# Side chains at a minibinder's interface with an NTF2 family protein

The target was a nuclear transport factor 2 (NTF2) family protein from an unclassified Bradyrhizobium.

Target sequence: MPSRARLDEFIAVVVSGDHAGAIERYYTEDATMQENSAPPRVGRDVLVGQERATLDRVSDVVTTCVSSVLEGDRVAIHWIFDFTYPSGKTMRIDEVAMQEWRGDRIFRERFFYEPPKKA

Starting binder: MNKELEEAVKKLTPEQQQQIMILKYMASPENINPGIAPDFAKQLAKSEKGAKAALLLIKYIIENDDDDFMRDDLEEIKAFLEEELKKR

The predicted pose of the binder on its target:
């Protein structure tokens, strides 16, 4: 079970914009991420690399934690991500992350979101 | 229209079929993720069959892309796959 303090520490790292570092430090080696109904992606090292590649293509990200719920090994977080691309285009993702923790690390995560708002 | 793509995907391994499904989802106009889509295109391009299927998919997505938001990223993936096939 994660403590509230452990969860808040994780949230602070994500809010800082260090999404890849959050995956490296807070996920199990065999962790999975699932975007909506797409097949899950597997493995912490793979997930870190993919997140770094995503961040390398944007000029800025502003990450907001709207709220979180912790009960036992389960966590739900409402995120808003505001991406700015080098072109000046923007994208907003408004999502809920449902997480299952194993001890103090995330073992399984599924993101739920409607199509991102683009500008 | 999708028939050629469907036939190409049937020739892939189960792992590659999963990769093509992720690429399709992440490169679609509703859900494009520049970091994830190129990674799966690179994995598929490790084989000629994977590269061919991925290229057919990306072309289909570009042809059906109405909002143009990530068109440059889609064209970049397409060019990568074309170059990989040219090398073979």
């Amino acid at each position: 079970m994660p403590s509230r303090a452990r969860l808040d520490e994780f949230i602070a790292v994500v809010v800082s914009g260090d999404h890849a570092g959050a995956i490296e430090r807070y996920y199990t080696e065999d962790a999975t991420m699932q975007e909506n109904s797409a097949p899950p992606r597997v493995g912490r090292d793979v997930l870190v690399g993919q997140e770094r590649a995503t961040l390398d293509r944007v000029s800025d990200v502003v990450t907001t934690c709207v709220s979180s719920v912790l009960e036992g090994d389960r966590v739900a977080i409402h995120w808003i991500f505001d991406f700015t691309y080098p072109s000046g285009k923007t994208m907003r993702i408004d999502e809920v992350a449902m997480q299952e923790w194993r001890g103090d690390r995330i073992f399984r995560e599924r993101f739920f979101y409607e199509p991102p708002k683009k500008a | 229209m999708n028939k050629e793509l469907e036939e190409a995907v049937k020739k892939l391994t189960p792992e590659q079929q999963q990769q093509i499904m992720i690429l399709k989802y992440m490169a679609s106009p509703e859900n494009i993720n520049p970091g994830i889509a190129p990674d799966f295109a690179k994995q598929l391009a490790k084989s000629e069959k994977g590269a061919k299927a991925a290229l057919l998919l990306i072309k289909y997505i570009i042809e059906n892309d109405d909002d143009d938001f990530m068109r440059d990223d889609l064209e970049e993936i397409k060019a990568f796959l074309e170059e990989e096939l040219k090398k073979r």

All structures and binding outcomes here were predicted by computation, and none was measured in an experiment.

## Helix 3 and the loop around binder residue 69

The first variant combined the binder mutations Met26→Tyr, Pro34→Gly and Asp39→Phe, which were predicted to loosen binding. The starting design remained the incumbent, the best so far and the parent of the next variant. In it, Met26 lay against the target's Glu35, Pro34 met its Arg57, and Asp39 hydrogen-bonded to its Gln50. The variant could not be placed reliably on the target, though trading rigid proline for flexible glycine may have unsettled helix 3.

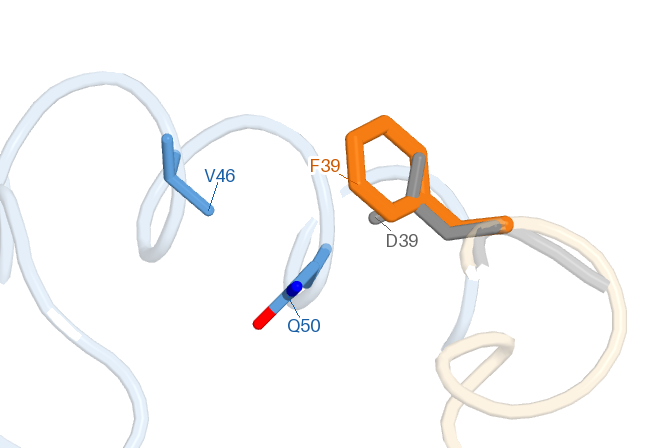
Asp39→Phe, overlaid on the earlier pose near target Val46 and Gln50, with the old side chain gray, the new one orange and target residues blue. Dashes in these pictures mark polar contacts in a single prediction; the text goes by what most predictions agree on, which may be fewer bonds.

Versus the incumbent, the variant with Tyr25→Met and Phe69→Leu was modelled as a far weaker binder. Tyr25, in helix 2, had touched target Glu35 and Ala38 and hydrogen-bonded to target Asn36. The loop residue Phe69 had nestled among target Tyr85, Lys89, Thr90, Met91 and Lys118. No dependable pose emerged, perhaps because neither replacement offered a broad aromatic face.

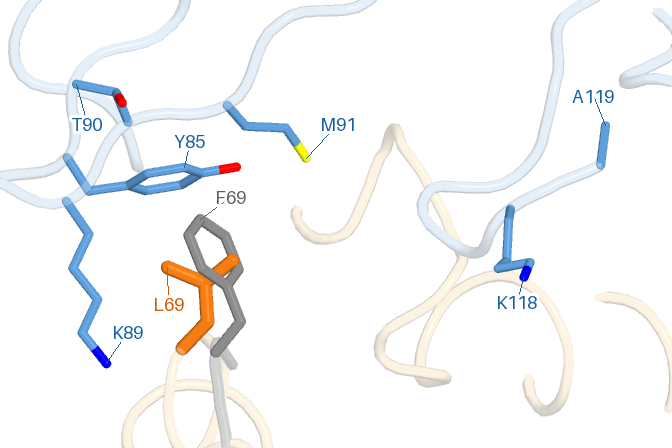
Phe69→Leu among target Tyr85, Lys89, Met91 and Lys118.

When Phe69→Met, Met70→Ala and Glu76→Lys were tried, the prediction came out far behind the incumbent. In helix 5, Met70 had leaned on target Tyr85, while Glu76 had formed a salt bridge with target Arg57. The new arrangement was uncertain, but losing the ring, shortening its neighbour and presenting a positive charge to arginine were all plausible costs.

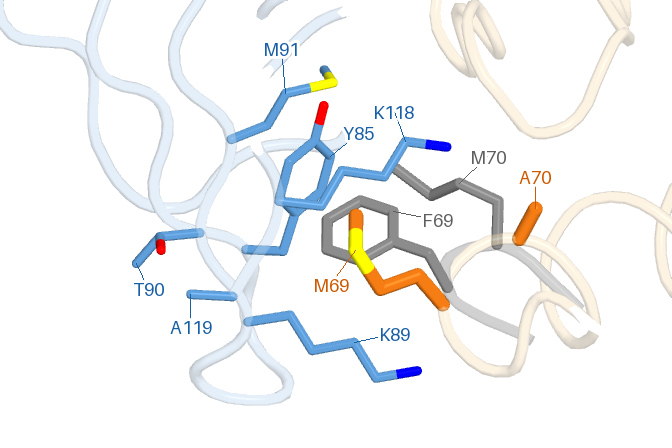
Phe69→Met and Met70→Ala, overlaid on the earlier pose near target Tyr85, Lys89 and Met91.

Gln18→Ser, Pro29→Ile and Phe40→Ile were expected to leave the binder holding less tightly. Gln18 had rested on target Pro39 and Phe40 on target Arg41, while the backbone of Pro29 had hydrogen-bonded to target Lys118. Smaller side chains and a freer loop might have been responsible, but there was no trustworthy complex to inspect.

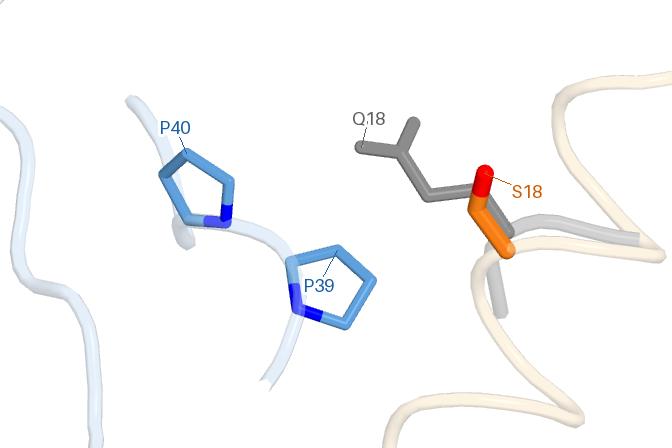
Gln18→Ser, overlaid on the earlier pose beside target Pro39 and Pro40.

## Helices 2 and 3 and the loop between them

Against the incumbent, the Glu15→Phe, Met26→Phe and Asn31→Ser variant was predicted to be about an equally good binder, and it was not kept. Position 15 made no lasting contact with either side chain. Phe26 preserved the contact with target Glu35 and also reached target Arg41, while position 31 only grazed the target before and after. The added contact brought no evident net gain.

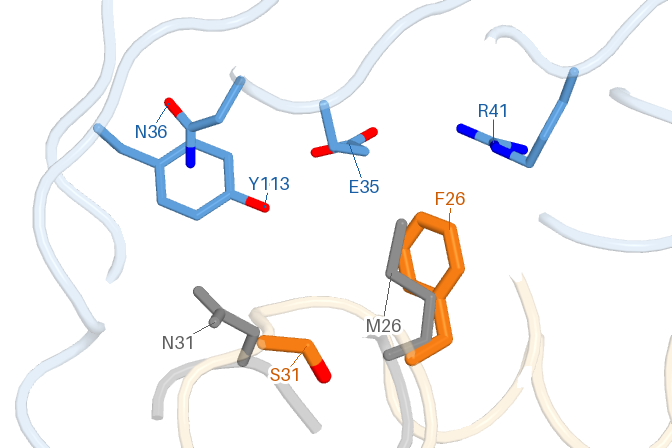
Met26→Phe and Asn31→Ser with target Glu35, Asn36, Arg41 and Tyr113.

With Met21→Trp, Asp68→Gln and Asp73→Tyr, computed binding fell far behind the incumbent's. Met21 had lain on target Pro39, the Asp68 backbone had hydrogen-bonded to target Lys89, and Asp73 had paired with target Arg57. The variant's placement was unresolved. Tyrosine could not supply the charge for that salt bridge, and tryptophan may have been too bulky.

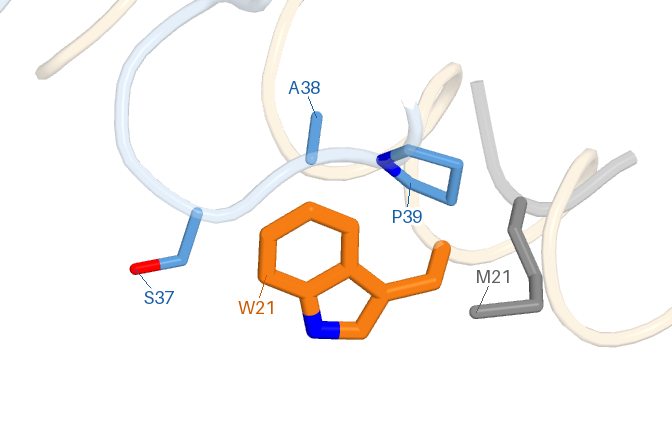
Met21→Trp beside target Ser37, Ala38 and Pro39.

Met21→Glu, Asp39→Tyr and Phe40→Glu were predicted to make binding much tighter, and this variant became the incumbent. Glu21 still rested on target Pro39. In helix 3, Tyr39 spread across target Val46, Gly49 and Gln50, while position 40 gave up target Arg41 and took over the hydrogen bond to Gln50. Glycine leaves an open patch on a helix, which a flat ring may cover well.

Elsewhere, Ile22 gained target Arg41 and Ile32 gained target Ile93 and Tyr113, although Asp68 lost its backbone bond and Phe69 lost target Met91. The exchange of roles in helix 3 was an appealing explanation, but no mutation was tested alone.

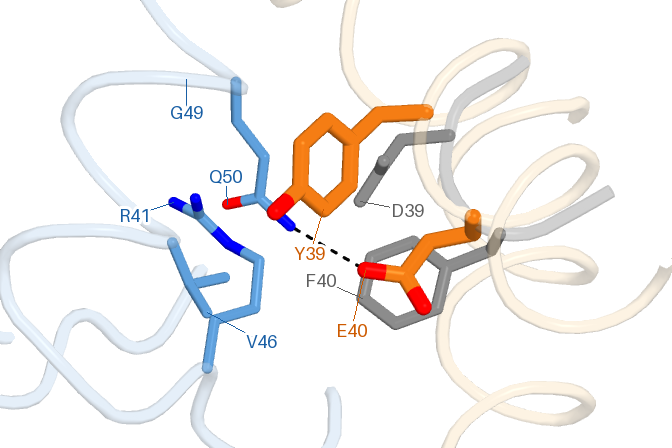
Asp39→Tyr and Phe40→Glu with target Arg41, Val46, Gly49 and Gln50.

Versus this new incumbent, the Ile22→Gln, Ile32→Ala and Pro38→Leu variant was modelled as the stronger binder, and it took over. Gln22 stayed against target Arg41 and hydrogen-bonded to the backbone of target Pro39. Ala32 surrendered packing on target Ile93, Tyr113 and Pro116, and Leu38 only skimmed target Arg57, where proline had sat more closely. Among other shifts, Asn31 gained a hydrogen bond to target Tyr113, Met26 reached target Arg41, and Tyr39 reached target Ala53. A smaller residue at 32 may have let the interface resettle, though the mixed gains and losses left the cause open.

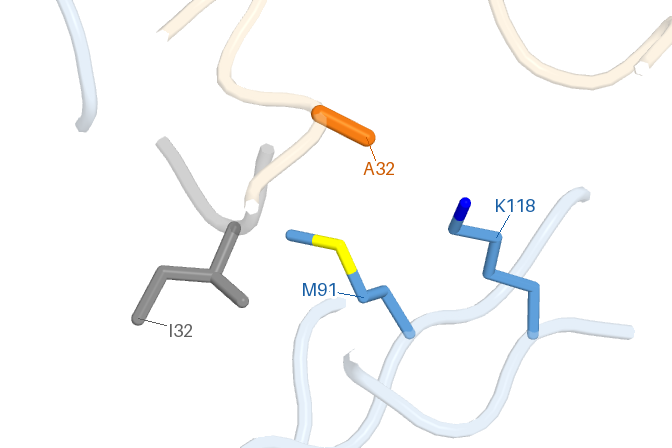
Ile32→Ala near target Met91 and Lys118, with the old binder overlaid on the new pose.

Once Glu30→Tyr, Tyr39→Ile and Glu76→Asp were introduced, the prediction trailed the incumbent by a wide margin. Tyr30 settled on target Pro115, but Ile39 no longer covered target Gly49, and Glu40 lost its bond to target Gln50. Asp76 kept the negative charge yet lost the salt bridge to target Arg57, presumably because it was one carbon too short.

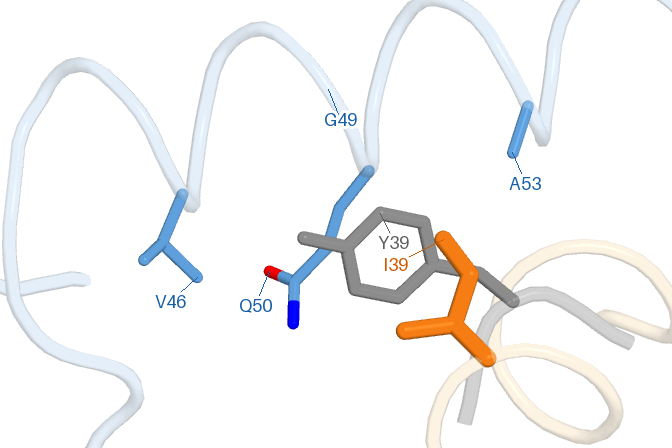
Tyr39→Ile facing target Val46, Gly49, Gln50 and Ala53.

## Around target Gln50, Tyr85 and Tyr113

Ile36→Leu with Phe69→Leu was expected to leave binding much looser. Ile36 had touched target Gln50, and Phe69 had occupied its site beside target Tyr85. Both mutations preserved hydrophobic character, yet no convincing pose was found. Leu69 had now appeared in two heavy losses, suggesting that shape mattered there, although it had a companion mutation each time.

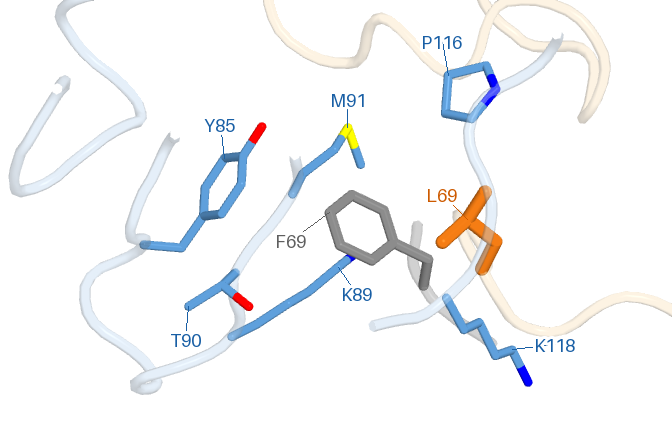
Phe69→Leu with target Tyr85, Lys89, Met91, Pro116 and Lys118.

Compared with the incumbent, the Tyr25→Leu, Glu40→Leu and Phe69→Tyr variant was a far weaker predicted binder. Tyr25 had hydrogen-bonded to target Asn36 and Tyr113, and Glu40 to target Gln50. Leucine side chains cannot make such bonds, a likely cost. The complex was too uncertain to show how the added hydroxyl at 69 fitted.

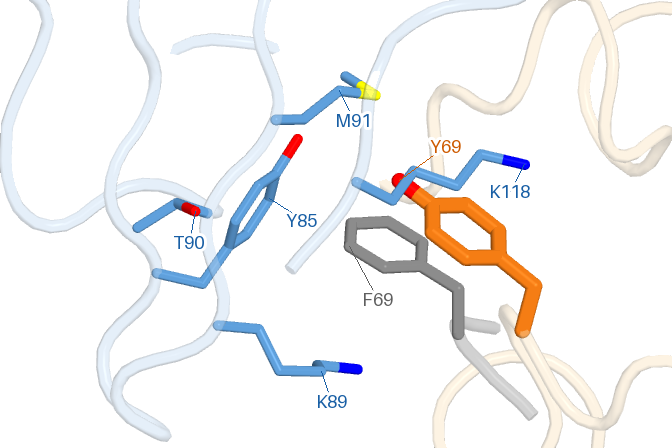
Phe69→Tyr, overlaid on the earlier pose among target Tyr85, Lys89, Met91 and Lys118.

Tried together, Glu30→Asp, Asn33→Tyr and Glu40→Asp came out behind the incumbent in the prediction. Asp30 touched target Pro115, and Asp40 retained the bond to target Gln50. Position 33, however, exchanged a hydrogen bond to target Thr54 for packing on target Ile93. Gln22 also lost its bond to target Pro39, and Tyr25 and Asn31 lost theirs to target Tyr113. The new packing apparently did not repay these polar losses.

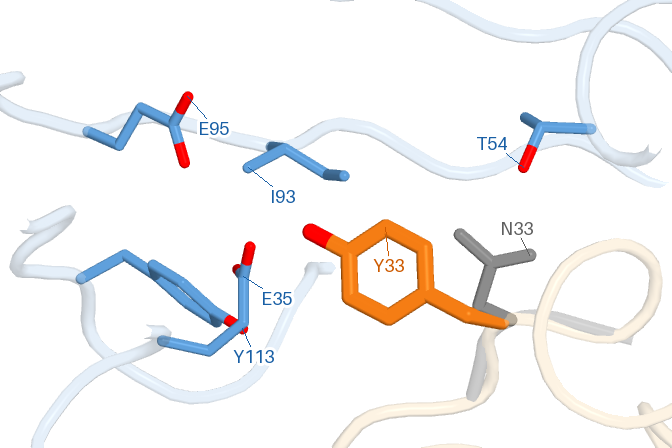
Asn33→Tyr near target Thr54, Ile93 and Tyr113.

Gln22→Ile and Asn31→Ser were computed to tighten binding, and both passed into a new incumbent. Ile22, the starting residue, kept the contact with target Arg41 without the bond to target Pro39. Ser31 merely brushed the surface, and neither it nor Tyr25 hydrogen-bonded to target Tyr113. Meanwhile Glu21 regained target Pro39 and Met26 regained target Glu35. Better seating of helix 2 may have outweighed the lost hydrogen bonds, which also hinted that the previous variant's trouble lay elsewhere, perhaps at position 33.

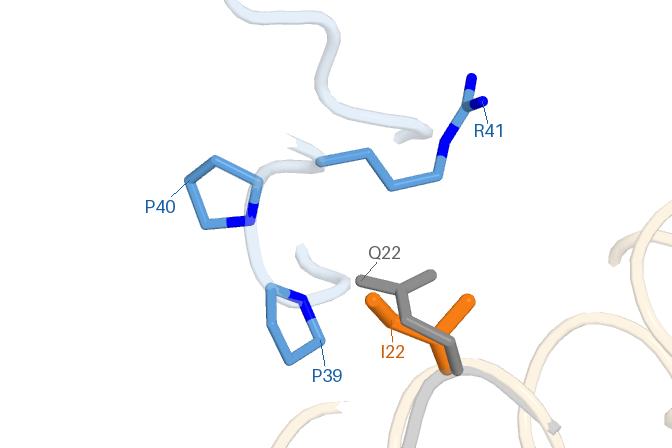
Gln22→Ile beside target Pro39, Pro40 and Arg41.

## Target Arg57 and the strand around Lys89

Versus the incumbent, the Leu38→Val, Phe69→Ser and Glu76→Ala variant was modelled as the weaker binder. Position 38 remained at the fringe of target Arg57. Ser69 held none of the ring's contacts, and Ala76 could not form the salt bridge. Pro29 and Asp67 also lost their links to target Lys118, suggesting that the ring might have helped position that lysine.

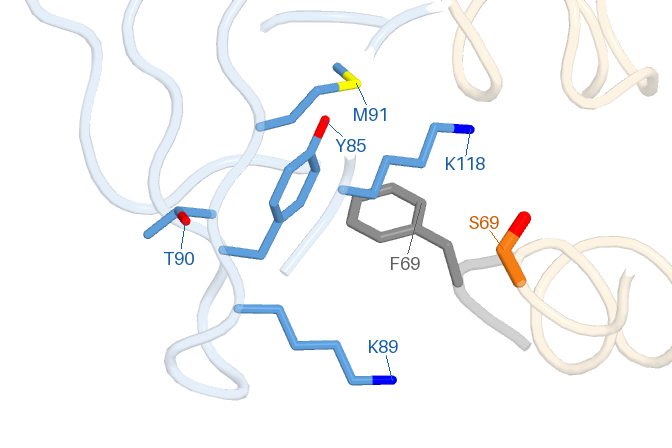
Phe69→Ser with target Tyr85, Lys89, Met91 and Lys118.

When Phe69→Tyr was paired with Asp73→Trp, predicted binding fell behind the incumbent's. Tyr69 kept much of the old packing and added a hydrogen bond to the backbone of target Thr90, but lost target Tyr85. Trp73 lay against target Arg57 and Tyr85, replacing a salt bridge to that arginine. Either the missing charge or the altered fit at 69 could have offset the added contacts.

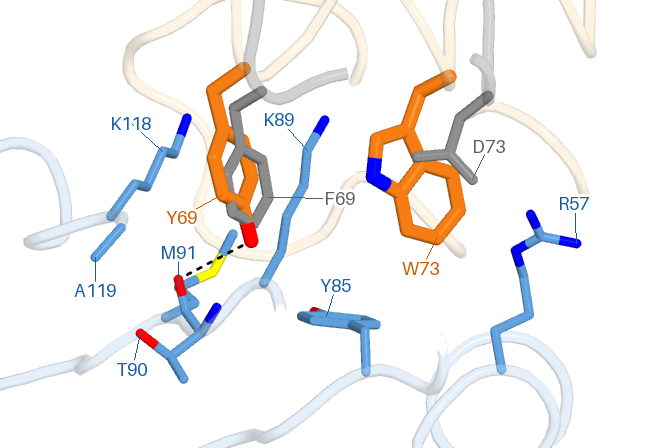
Phe69→Tyr and Asp73→Trp with target Arg57, Tyr85, Thr90 and Lys118.

## Target Lys118 and the binder's helices and loops

Gln18→Asn, Ala32→Tyr and Tyr39→Phe were predicted to leave binding about as tight, so the incumbent stayed. The shorter Asn18 scarcely reached target Pro39 and Pro40, losing glutamine's packing and hydrogen bond. Tyr32 met target Lys118, while Pro29 lost its bond there. Phe39 covered target Val46, Gly49, Gln50 and Ala53, suggesting that the ring mattered more than the hydroxyl, although opposing effects could have cancelled.

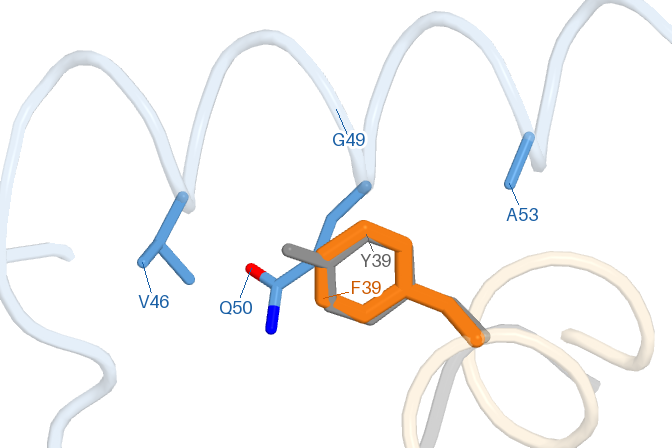
Tyr39→Phe facing target Val46, Gly49, Gln50 and Ala53.

Against the incumbent, the Glu30→Phe, Asp67→Trp and Asp68→Trp variant was expected to be a far weaker binder. All three loop aromatics found contacts: Phe30 with target Pro115, Trp67 with target Met91, Pro116 and Lys118, and Trp68 with the same lysine. That lysine, however, lost its salt bridge to binder Asp67 and its contacts with binder Pro29 and Phe69. Bulk seemed a poor substitute for negative charge here.

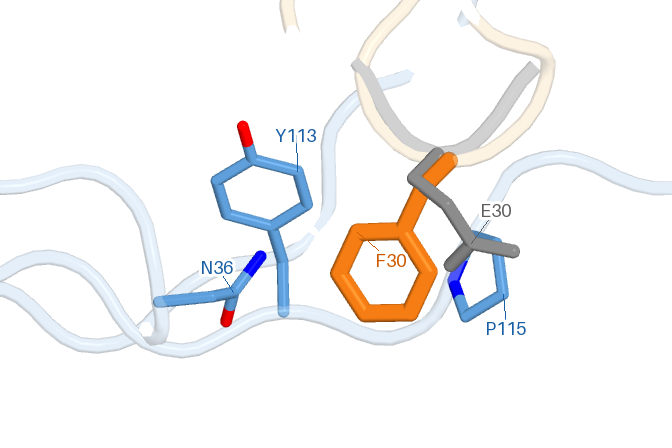
Glu30→Phe near target Asn36, Tyr113 and Pro115.

With Met26→His and Pro34→Gln, the prediction came out behind the incumbent. His26 kept target Glu35 but lost target Arg41, and position 34 left target Arg57 to hydrogen-bond to target Tyr85. Ala32 gained contacts, whereas Glu21 lost target Pro39, Tyr25 lost target Glu35, and Pro29 lost target Lys118. The binder may have shifted at the expense of helix 2.

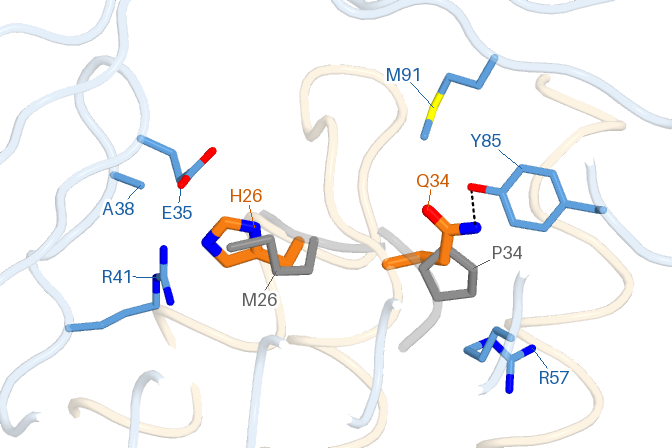
Met26→His and Pro34→Gln with target Glu35, Arg41, Arg57 and Tyr85.

## The whole interface

The best design carried Met21→Glu, Asn31→Ser, Ile32→Ala, Pro38→Leu, Asp39→Tyr and Phe40→Glu. It was predicted to bind far better than the start, with a confidently modelled interface.

Final binder: MNKELEEAVKKLTPEQQQQIEILKYMASPESANPGIALYEAKQLAKSEKGAKAALLLIKYIIENDDDDFMRDDLEEIKAFLEEELKKR

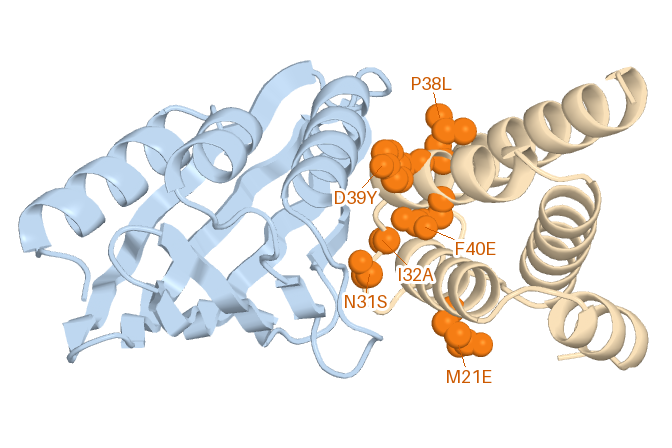
The final complex, with the target pale blue, the binder pale orange and side chains that differ from the start as orange spheres.

The predictions favored three aromatic anchors on the binder: Tyr25 beside target Glu35, Asn36 and Ala38, tyrosine or phenylalanine at 39 over target Gly49, Gln50 and Ala53, and Phe69 among target Tyr85, Lys89, Met91 and Lys118. Around these they favored matching charges, with Asp73 and Glu76 facing target Arg57 and Asp67 facing target Lys118. Hydrogen bonds from Glu40 to target Gln50 and from Asn33 to target Thr54 accompanied nonpolar packing by Ile22 and Met26 on target Arg41.

Because mutations always came in groups, each preference remained an inference. The predictions argued against replacing Phe69, Tyr25 or Pro34, removing the ring at 39, shortening or reversing the acid at 76, and trading salt bridges for large aromatics merely to touch more of the target.